# Antibody Fv variants against the acetyltransferase EpsM

The target is the acetyltransferase EpsM from Bacteroidota. The site is a largely polar surface made of loops and a few strand residues.

Target sequence: MILYGASGHCKSVIDIAESISEEITRIYDDNPKVEAVCHIPVQKFLTEPSNAYEPWIVSIGNNRNRRKIAEKLTQNFGLLIHRTASVSSWSTVGDGTVIMANVVINTCTSIGKHCIINSGAVIEHDCQIEDFAHISPNASLAGGVTVGEGTHIGIGACVLPEIKIGKWVTIGAGAVIIKDVADGAVVVGNPGRIIG

Starting antibody Fv: VH: QVQLVQSGAEVKKPGSSVKVSCKASGYTFTSHDIHWVRQAPGQGLEWMGIIEINDDFIYYNQRFKGRVTITADESTSTAYMELSSLRSEDTAVYYCARMVSLKGSFDYWGQGTLVTVSS VL: DIVMTQTPLSLSVTPGQPASISCRSSQSLRMRDGDYALHWYLQKPGQSPQLLIYKGSNRASGVPDRFSGSGSGTDFTLKISRVEAEDVGVYYCMQVSKYPHTFGQGTKLEIK

This is the structural model for those sequences.
């Protein structure tokens, strides 16, 4: 498996791969600051290698930057689910997504492409998480929640049942979301309030 | 016409090394990856490793780790496979093969090089 | 490593009759675009292997239409609708989804 991005998030992605005995053979970065990450060689990205088979993971934490990179790659994307994550067989997970340790994804939930489902997050039944979303550590989504493309749910945030959260929203750490959230909003606090 | 022409058969003693060449012609050498595959007498095919010439990337099957070295010389359009610390079970026909970009199939194979390891 | 299991290992066929070879992988070979990272090769007696089928179902250039590949996920089949004398040899499936790339054990096809 090939990684694109040699930042701190890259280390967390390598840890998932190790937990399931998935080999990371090389890492690309646009501006490499190191020759290796966790003993895995880092190369400057110039062009995609001719190898059509080795899948990629975009190991970039920023949702907009992760999408930008994913859109320029034409090859296969992988899927990494930590050995300790509990993912229902009735749920679906899109290519390029990474699921960290101790995540719970309940029945009939749909996870999009290139998402980050971070450590200890709980996503209840019948949720829809769109592409490039980041569900931060210990965030909790109740049943029937929708999270739009590129939205970031902050560390330890809670979302009530059936709430619809739009695209490119920022939910602050520890926020309690009790109402639908429009695209592009910034929401903080308990109860959540729009601040931008 | 695409061709992969390998070096001739070799007889080696246990503990020695062998270096097999694979000369490519009829295409841009750097545009395709070269793989190495071996076949022991009466046995199946075993993948040994790859060189991605354009990306300067090499990957070895861990079964051969520390004994196999794959290289390429762009100036002569030639790939090489060297196997060290030879054992009797390394007696095989060694093939080079060109990988089709973005399809990953081997569309052209060398004629094979028999390496016999005997005491 | 992905284990590739071929069945049968040997096949004896009367000319003009169909033949079928099964290949099973220990992991899914499904690619992003719905294609499969699985290829079929024929090694005729005394020859190098030659490509028959790529990406599960696509015939290589110059391969007769009596050869077809099918399957999905972990289960793949090579079919020959009417076996001819020139089809004699050993058939191999190969996965390229992960390193190391691996072959099935081979299926020897003989004319009865």
């Amino acid at each position: 498996m090939i990684l694109y991005g040699a930042s701190g998030h890259c280390k967390s992605v390598i840890d998932i791969a190790e937990s399931i005995s998935e080999e990371i053979t090389r890492i690309y970065d646009d501006n490499p600051k190191v020759e290796a990450v966790c003993h895995i060689p880092v190369q400057k990205f110039l062009t995609e290698p001719s190898n059509a088979y080795e899948p990629w993971i975009v190991s970039i934490g920023n949702n907009r930057n992760r999408r930008k990179i994913a859109e320029k790659l034409t090859q296969n994307f992988g899927l990494l689910i930590h050995r300790t994550a509990s993912v229902s067989s009735w749920s679906t997970v899109g290519d390029g997504t990474v699921i960290m340790a101790n995540v719970v994804i309940n029945t009939c939930t749909s996870i999009g492409k290139h998402c980050i489902i971070n450590s200890g997050a709980v996503i209840e039944h019948d949720c829809q998480i769109e592409d490039f979303a980041h569900i931060s550590p210990n965030a909790s989504l109740a049943g029937g929640v929708t999270v739009g493309e590129g939205t970031h749910i902050g560390i330890g945030a809670c979302v009530l049942p059936e709430i619809k959260i739009g695209k490119w929203v920022t939910i602050g750490a520890g926020a309690v979301i009790i109402k639908d959230v429009a695209d592009g909003a910034v929401v903080v606090g308990n109860p959540g309030r729009i601040i931008g | 016409q695409v061709q992969l022409v390998q070096s001739g058969a070799e007889v080696k003693k246990p503990g020695s090394s062998v270096k097999v060449s694979c000369k490519a012609s009829g295409y841009t050498f750097t545009s395709h990856d070269i793989h190495w595959v071996r076949q022991a007498p009466g046995q199946g095919l075993e993948w040994m490793g790859i060189i991605e010439i354009n990306d300067d990337f090499i990957y070895y099957n861990q079964r051969f780790k520390g004994r196999v070295t794959i290289t390429a010389d762009e100036s002569t359009s030639t790939a090489y496979m060297e196997l060290s610390s030879l054992r009797s079970e390394d007696t095989a026909v060694y093939y080079c093969a060109r990988m089709v970009s973005l399809k990953g199939s081997f569309d052209y194979w060398g004629q094979g090089t028999l390496v016999t390891v005997s005491s | 490593d992905i284990v590739m299991t071929q069945t049968p290992l040997s096949l004896s066929v009367t000319p003009g009759q169909p033949a079928s070879i099964s290949c099973r992988s220990s992991q899914s070979l499904r690619m992003r675009d719905g294609d499969y990272a699985l290829h079929w090769y024929l090694q005729k007696p005394g020859q190098s292997p030659q490509l028959l089928i790529y990406k599960g179902s696509n015939r290589a250039s110059g391969v007769p239409d009596r050869f077809s590949g099918s399957g999905s996920g972990t289960d793949f089949t090579l079919k020959i609708s009417r076996v001819e004398a020139e089809d004699v040899g050993v058939y191999y499936c190969m996965q390229v989804s992960k390193y190391p790339h691996t072959f099935g054990q081979g299926t020897k096809l003989e004319i009865k």

All structures here are computed rather than measured, as is every verdict on whether binding rises, falls or holds. H: and L: mark the binder's heavy and light chains, and unprefixed residues belong to the target. Numbering runs sequentially along each chain.

In the starting model, the heavy chain meets E23, T25, R26 and the loop from P49 to Y53. The light chain also gathers around Y53 and reaches E22 and the stretch from Q75 to F77. Each variant is made from the best design so far.

## 1. H:G104→N

H:G104, in CDR-H3, only grazes Y53. Against the starting design, the asparagine variant is predicted to bind more weakly, though with some doubt. Its placement on the target is uncertain, so no new contacts can be assigned. Asparagine may be too bulky for this part of the loop. Glycine stays.

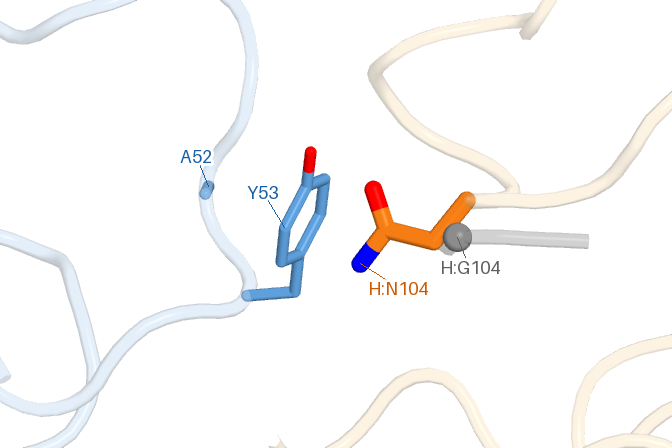
H:G104→N beside A52 and Y53, with the old side chain in gray, the new one in orange and target residues in blue. Dashes in these pictures mark polar contacts in a single prediction; some don't hold up in repeat predictions, and the text doesn't count them.

## 2. H:D33→N + H:E52→I

H:D33 in CDR-H1 hydrogen-bonds to S50, and H:E52 in CDR-H2 forms a salt bridge with R26. For this variant, the modelled interface binds far worse, and both substitutions are dropped. No reliable pose emerges. Isoleucine cannot pair with the charge of R26, a plausible cost, but its effect cannot be separated from that of the asparagine.

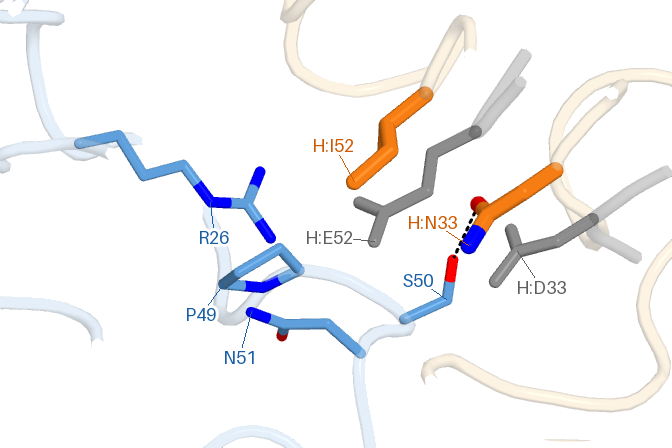
H:D33→N + H:E52→I with R26, P49, S50 and N51.

## 3. L:K55→D

L:K55, in CDR-L2, makes marginal contact with Y53. Carrying aspartate here, the Fv is expected to be a far weaker binder than the best design so far, so lysine stays. The variant's binding geometry is unresolved, and the faint original contact does not explain so large a loss. Reversing a charge near a fairly acidic site may contribute.

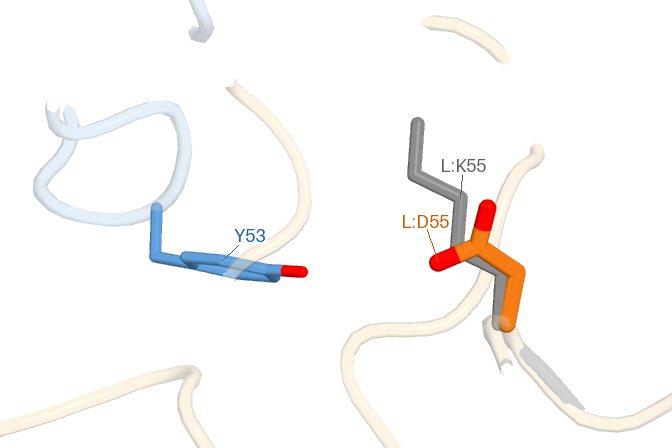
L:K55→D near Y53, with the variant laid onto the earlier design's pose.

## 4. H:F57→Y

H:F57, in CDR-H2, rests against T25 and R26, and tyrosine adds a hydroxyl to its ring. The predicted effect on the binder's hold: far looser. The new contacts cannot be read with confidence. Perhaps the hydroxyl lacks room or a hydrogen-bond partner where the plain ring fits. Phenylalanine is retained.

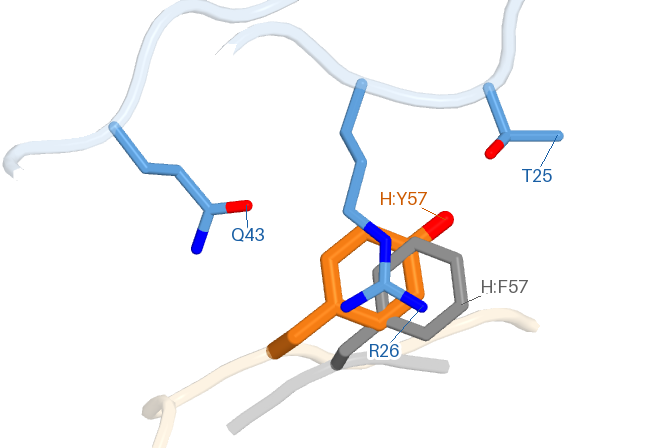
H:F57→Y with T25, R26 and Q43.

## 5. H:Y59→V

H:Y59, also in CDR-H2, hydrogen-bonds to E23 and lies against E23 and T25. Compared with the best design so far, the valine variant is computed to bind far more weakly and is set aside. It settles into no dependable pose. Valine is short and has no hydroxyl, so it probably supplies neither the reach nor the hydrogen bond of tyrosine.

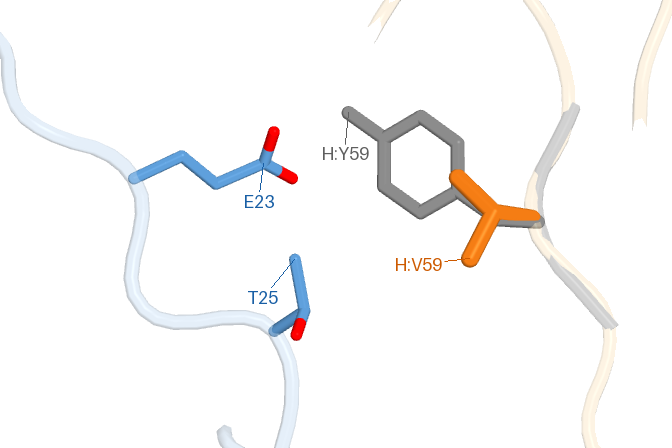
H:Y59→V near E23 and T25, superimposed on the earlier design's pose.

## 6. L:R32→N

L:R32, in CDR-L1, hydrogen-bonds to the Q75 backbone, bonds through its own backbone to N76, and leans on N76 and F77. With asparagine, the interface is predicted to bind worse, and the substitution is not kept. The modelled complex is too uncertain to show contacts. Asparagine may give up arginine's interactions without having the geometry to replace them.

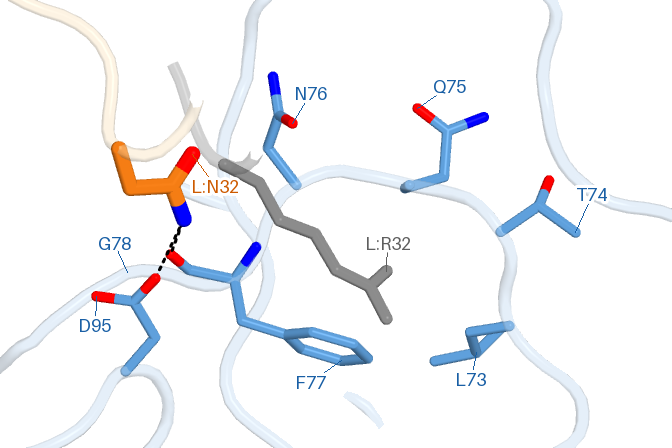
L:R32→N with Q75, N76, F77 and D95.

## 7. L:R32→W

The same arginine, lying along Q75 to F77, now becomes tryptophan. This Fv is expected to be a weaker binder than the best design so far, which remains the starting design. No trustworthy arrangement on the target is found. A large, rigid ring may fit poorly against the backbone of this loop.

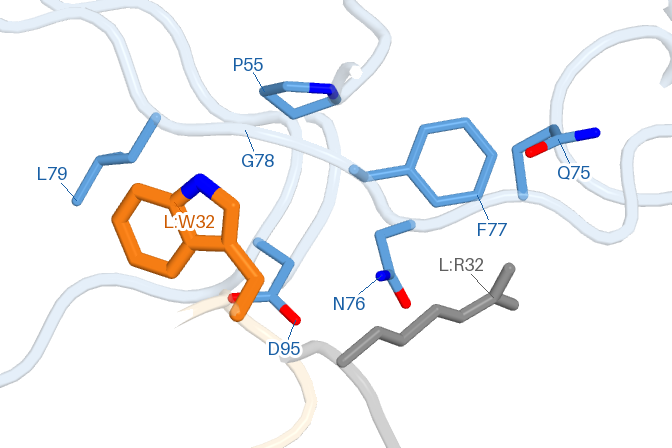
L:R32→W with P55, N76, F77 and D95.

## 8. L:R32→S

Serine puts a short hydroxyl side chain in place of the arginine that contacts Q75, N76 and F77. The computed effect on the binder's hold: tighter. L:R32→S is carried forward.

L:S32 keeps the backbone hydrogen bond to N76, adds side-chain hydrogen bonds to N76 and the F77 backbone, and sits against F77 and D95. Elsewhere, L:R30 gains a salt bridge with D95, H:S101 bonds to the S50 backbone, and L:Y99 meets Y53, while L:M31 loses contact with it. Serine seems small enough to let CDR-L1 sit close, with its hydroxyl placed where asparagine's longer amide may not fit.

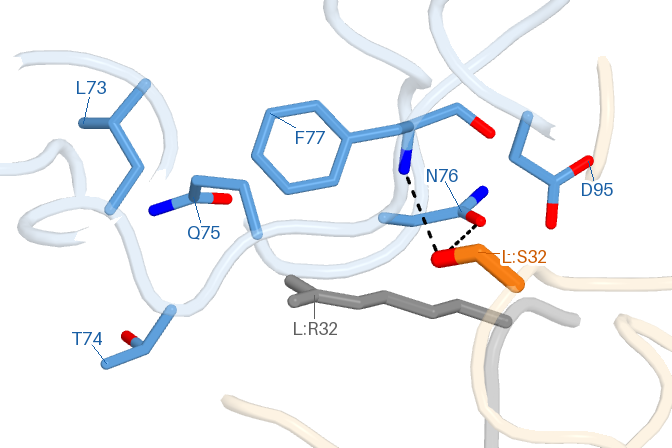
L:R32→S with Q75, N76, F77 and D95.

## 9. L:S32→D

The new L:S32, bonded to N76 and F77 and touching D95, becomes aspartate. Versus the serine design, this variant is predicted to bind far more weakly, so serine stays. Its pose is unreliable, but a carboxylate here would probably be repelled by D95, and it cannot donate a hydrogen bond as a hydroxyl can.

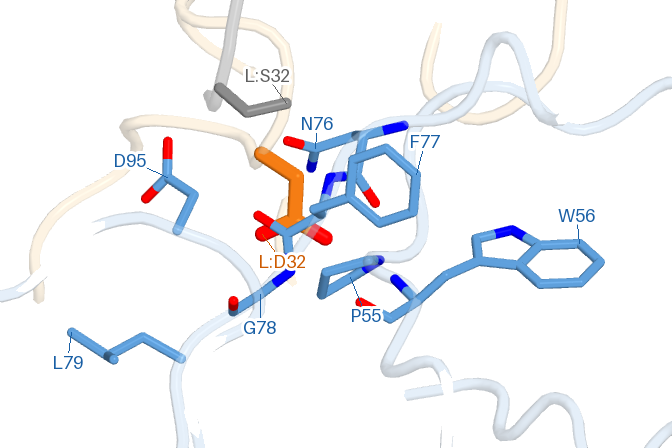
L:S32→D near N76, F77 and D95, overlaid on the earlier design's pose.

## 10. H:F57→L

Leucine replaces the H:F57 ring that covers T25 and R26, keeping the position hydrophobic. The modelled interface binds far worse, and phenylalanine is again retained. No clear binding mode appears. Taken with the tyrosine result, this suggests a need for a flat ring without a polar tip, which can lie along the threonine and arginine side chains.

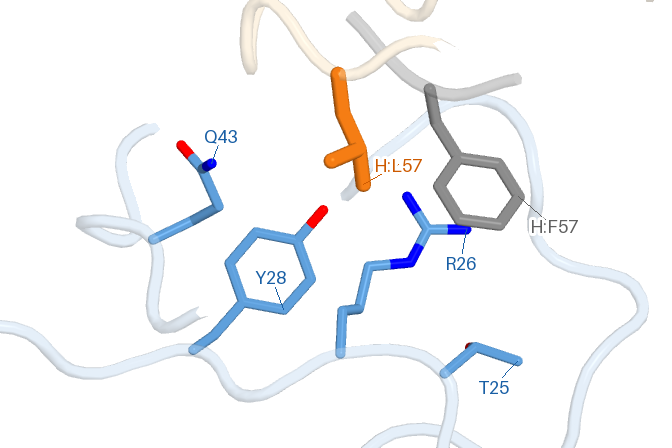
H:F57→L with T25, R26, Y28 and Q43.

## 11. H:I50→S

H:I50, in CDR-H2, only brushes Y53. Carrying serine, the Fv is expected to be a far weaker binder than the best design so far, and isoleucine stays. The variant cannot be placed confidently, and direct contacts do not account for the drop. Isoleucine may instead support the neighbouring binding loops.

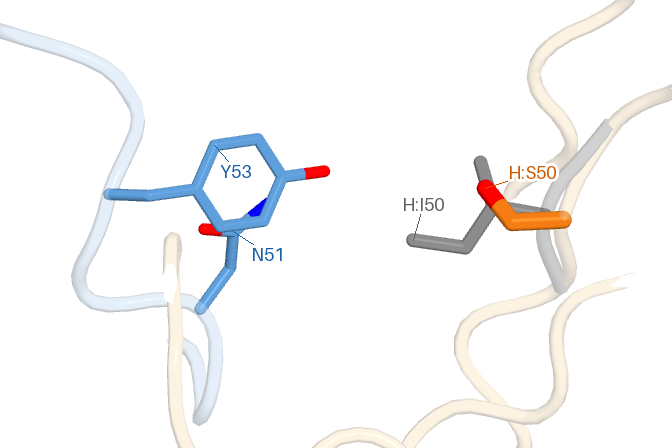
H:I50→S near N51 and Y53, laid onto the earlier design's pose.

## 12. L:S97→L

L:S97, in CDR-L3, is just within reach of P55, and leucine makes it larger and nonpolar. The predicted effect on the binder's hold: tighter. L:S97→L is carried forward.

The leucine makes only glancing contact with Y53, E54, P55 and N76, but the surroundings of Y53 shift. L:M31 and L:K55 now press against it, and the H:K103 backbone bonds to it. H:M99 loses its packing on Y53, and L:Y99 loses a hydrogen bond to Y53 and its contact with T25. The benefit may come from filling a gap and reseating nearby side chains.

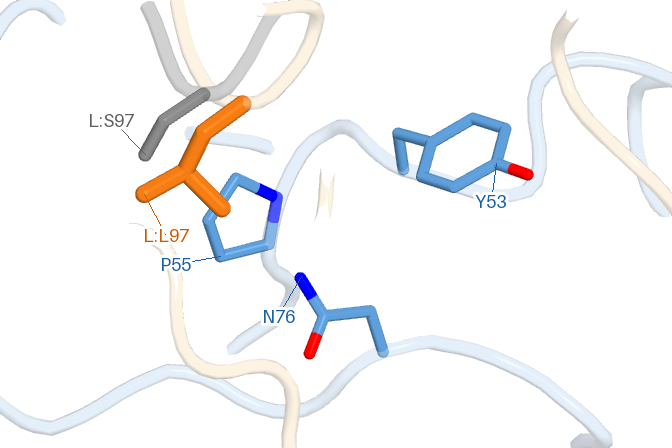
L:S97→L with Y53, P55 and N76.

## 13. H:N54→H + H:G104→S

H:N54, in CDR-H2, has no persistent target contact, while the H:G104 backbone now hydrogen-bonds to Y53. Against the best design so far, the variant is computed to bind tighter, and both substitutions are carried forward.

H:H54 rests on T47, whereas H:S104 has no lasting contact. H:K103 trades its backbone bond to Y53 for packing against S50, and H:E52 comes close to the like-charged E54, a possible strain. Histidine may extend the interface, and serine, smaller than the asparagine of variant 1, may be tolerated in CDR-H3. Neither is tested alone, so neither can take the credit.

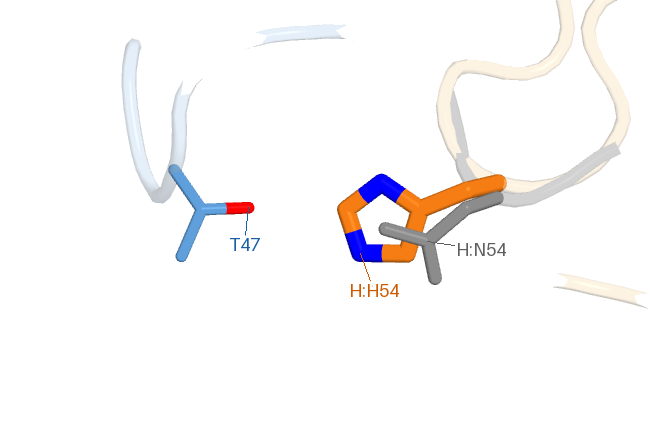
H:N54→H beside T47.

## 14. H:L102→W

H:L102, in CDR-H3, lies against A52 and Q75 at this stage. With tryptophan, the interface is predicted to bind far worse, and the substitution is dropped.

The tryptophan finds no stable contact. H:M99 and H:S104 gain packing on Y53, but L:M31 and L:H39 lose theirs, and H:K103 leaves S50. The bulky ring probably does not fit here and displaces CDR-H3, disturbing the light chain's contacts as well.

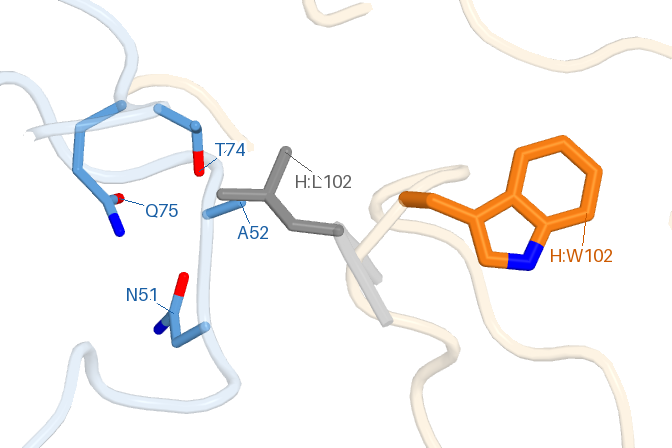
H:L102→W with N51, A52, T74 and Q75.

## 15. H:L102→G

Glycine removes the H:L102 side chain that touches A52 and Q75. This Fv is expected to be a stronger binder than the best design so far, and the substitution is kept.

H:G102 forms a backbone-to-backbone hydrogen bond with S50, which leucine makes in the starting model but no longer makes just before this substitution. Together with the tryptophan result, this suggests that a close backbone approach matters more here than side-chain packing.

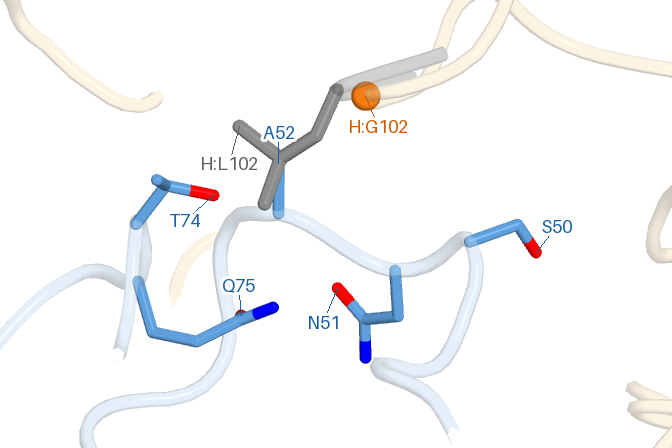
H:L102→G with S50, N51, A52, T74 and Q75.

## The final design

Variant 15 is the best overall and is predicted to bind far better than the start, with a confidently modelled interface. It carries H:N54→H + H:L102→G + H:G104→S + L:R32→S + L:S97→L.

Final sequence: VH: QVQLVQSGAEVKKPGSSVKVSCKASGYTFTSHDIHWVRQAPGQGLEWMGIIEIHDDFIYYNQRFKGRVTITADESTSTAYMELSSLRSEDTAVYYCARMVSGKSSFDYWGQGTLVTVSS VL: DIVMTQTPLSLSVTPGQPASISCRSSQSLRMSDGDYALHWYLQKPGQSPQLLIYKGSNRASGVPDRFSGSGSGTDFTLKISRVEAEDVGVYYCMQVLKYPHTFGQGTKLEIK

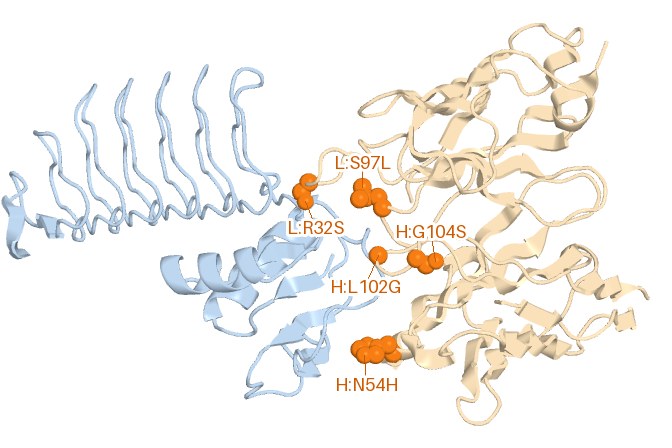
The whole final complex, with the target in pale blue, the binder in pale orange and side chains that differ from the start as orange spheres.

## What this target wants from a binder

The predictions favor a binder that surrounds Y53. In the final model, L:M31, L:H39, L:K55 and L:V96 lie against it, and the H:V100 backbone bonds to it. Alongside, L:Y99 meets N51 and E54, and a nonpolar leucine at L:97 covers P55.

Where binder and target loops approach closely, the predictions favor small residues: serine at L:32 for bonding to N76 and F77, and glycine at H:102 for backbone pairing with S50. Over E23, T25 and R26, they favor aromatic rings, specifically H:F57 and H:Y59.

Polar partners complete the modelled interface. Salt bridges join H:E52 to R26, L:R30 to D95 and L:K98 to E22, while hydrogen bonds join H:D33 to S50, H:H54 to T47 and H:D55 to Y28. None of these binder residues is varied alone, and H:H54 is supported only together with H:S104.

The predictions argue against aspartate at L:32 or L:55, tryptophan at L:32 or H:102, and asparagine at L:32 and probably H:104. They also disfavor tyrosine or leucine at H:57, valine at H:59, and removing the charges of H:D33 and H:E52 together. Serine at H:50 fares poorly too, even though the isoleucine it replaces hardly meets the target.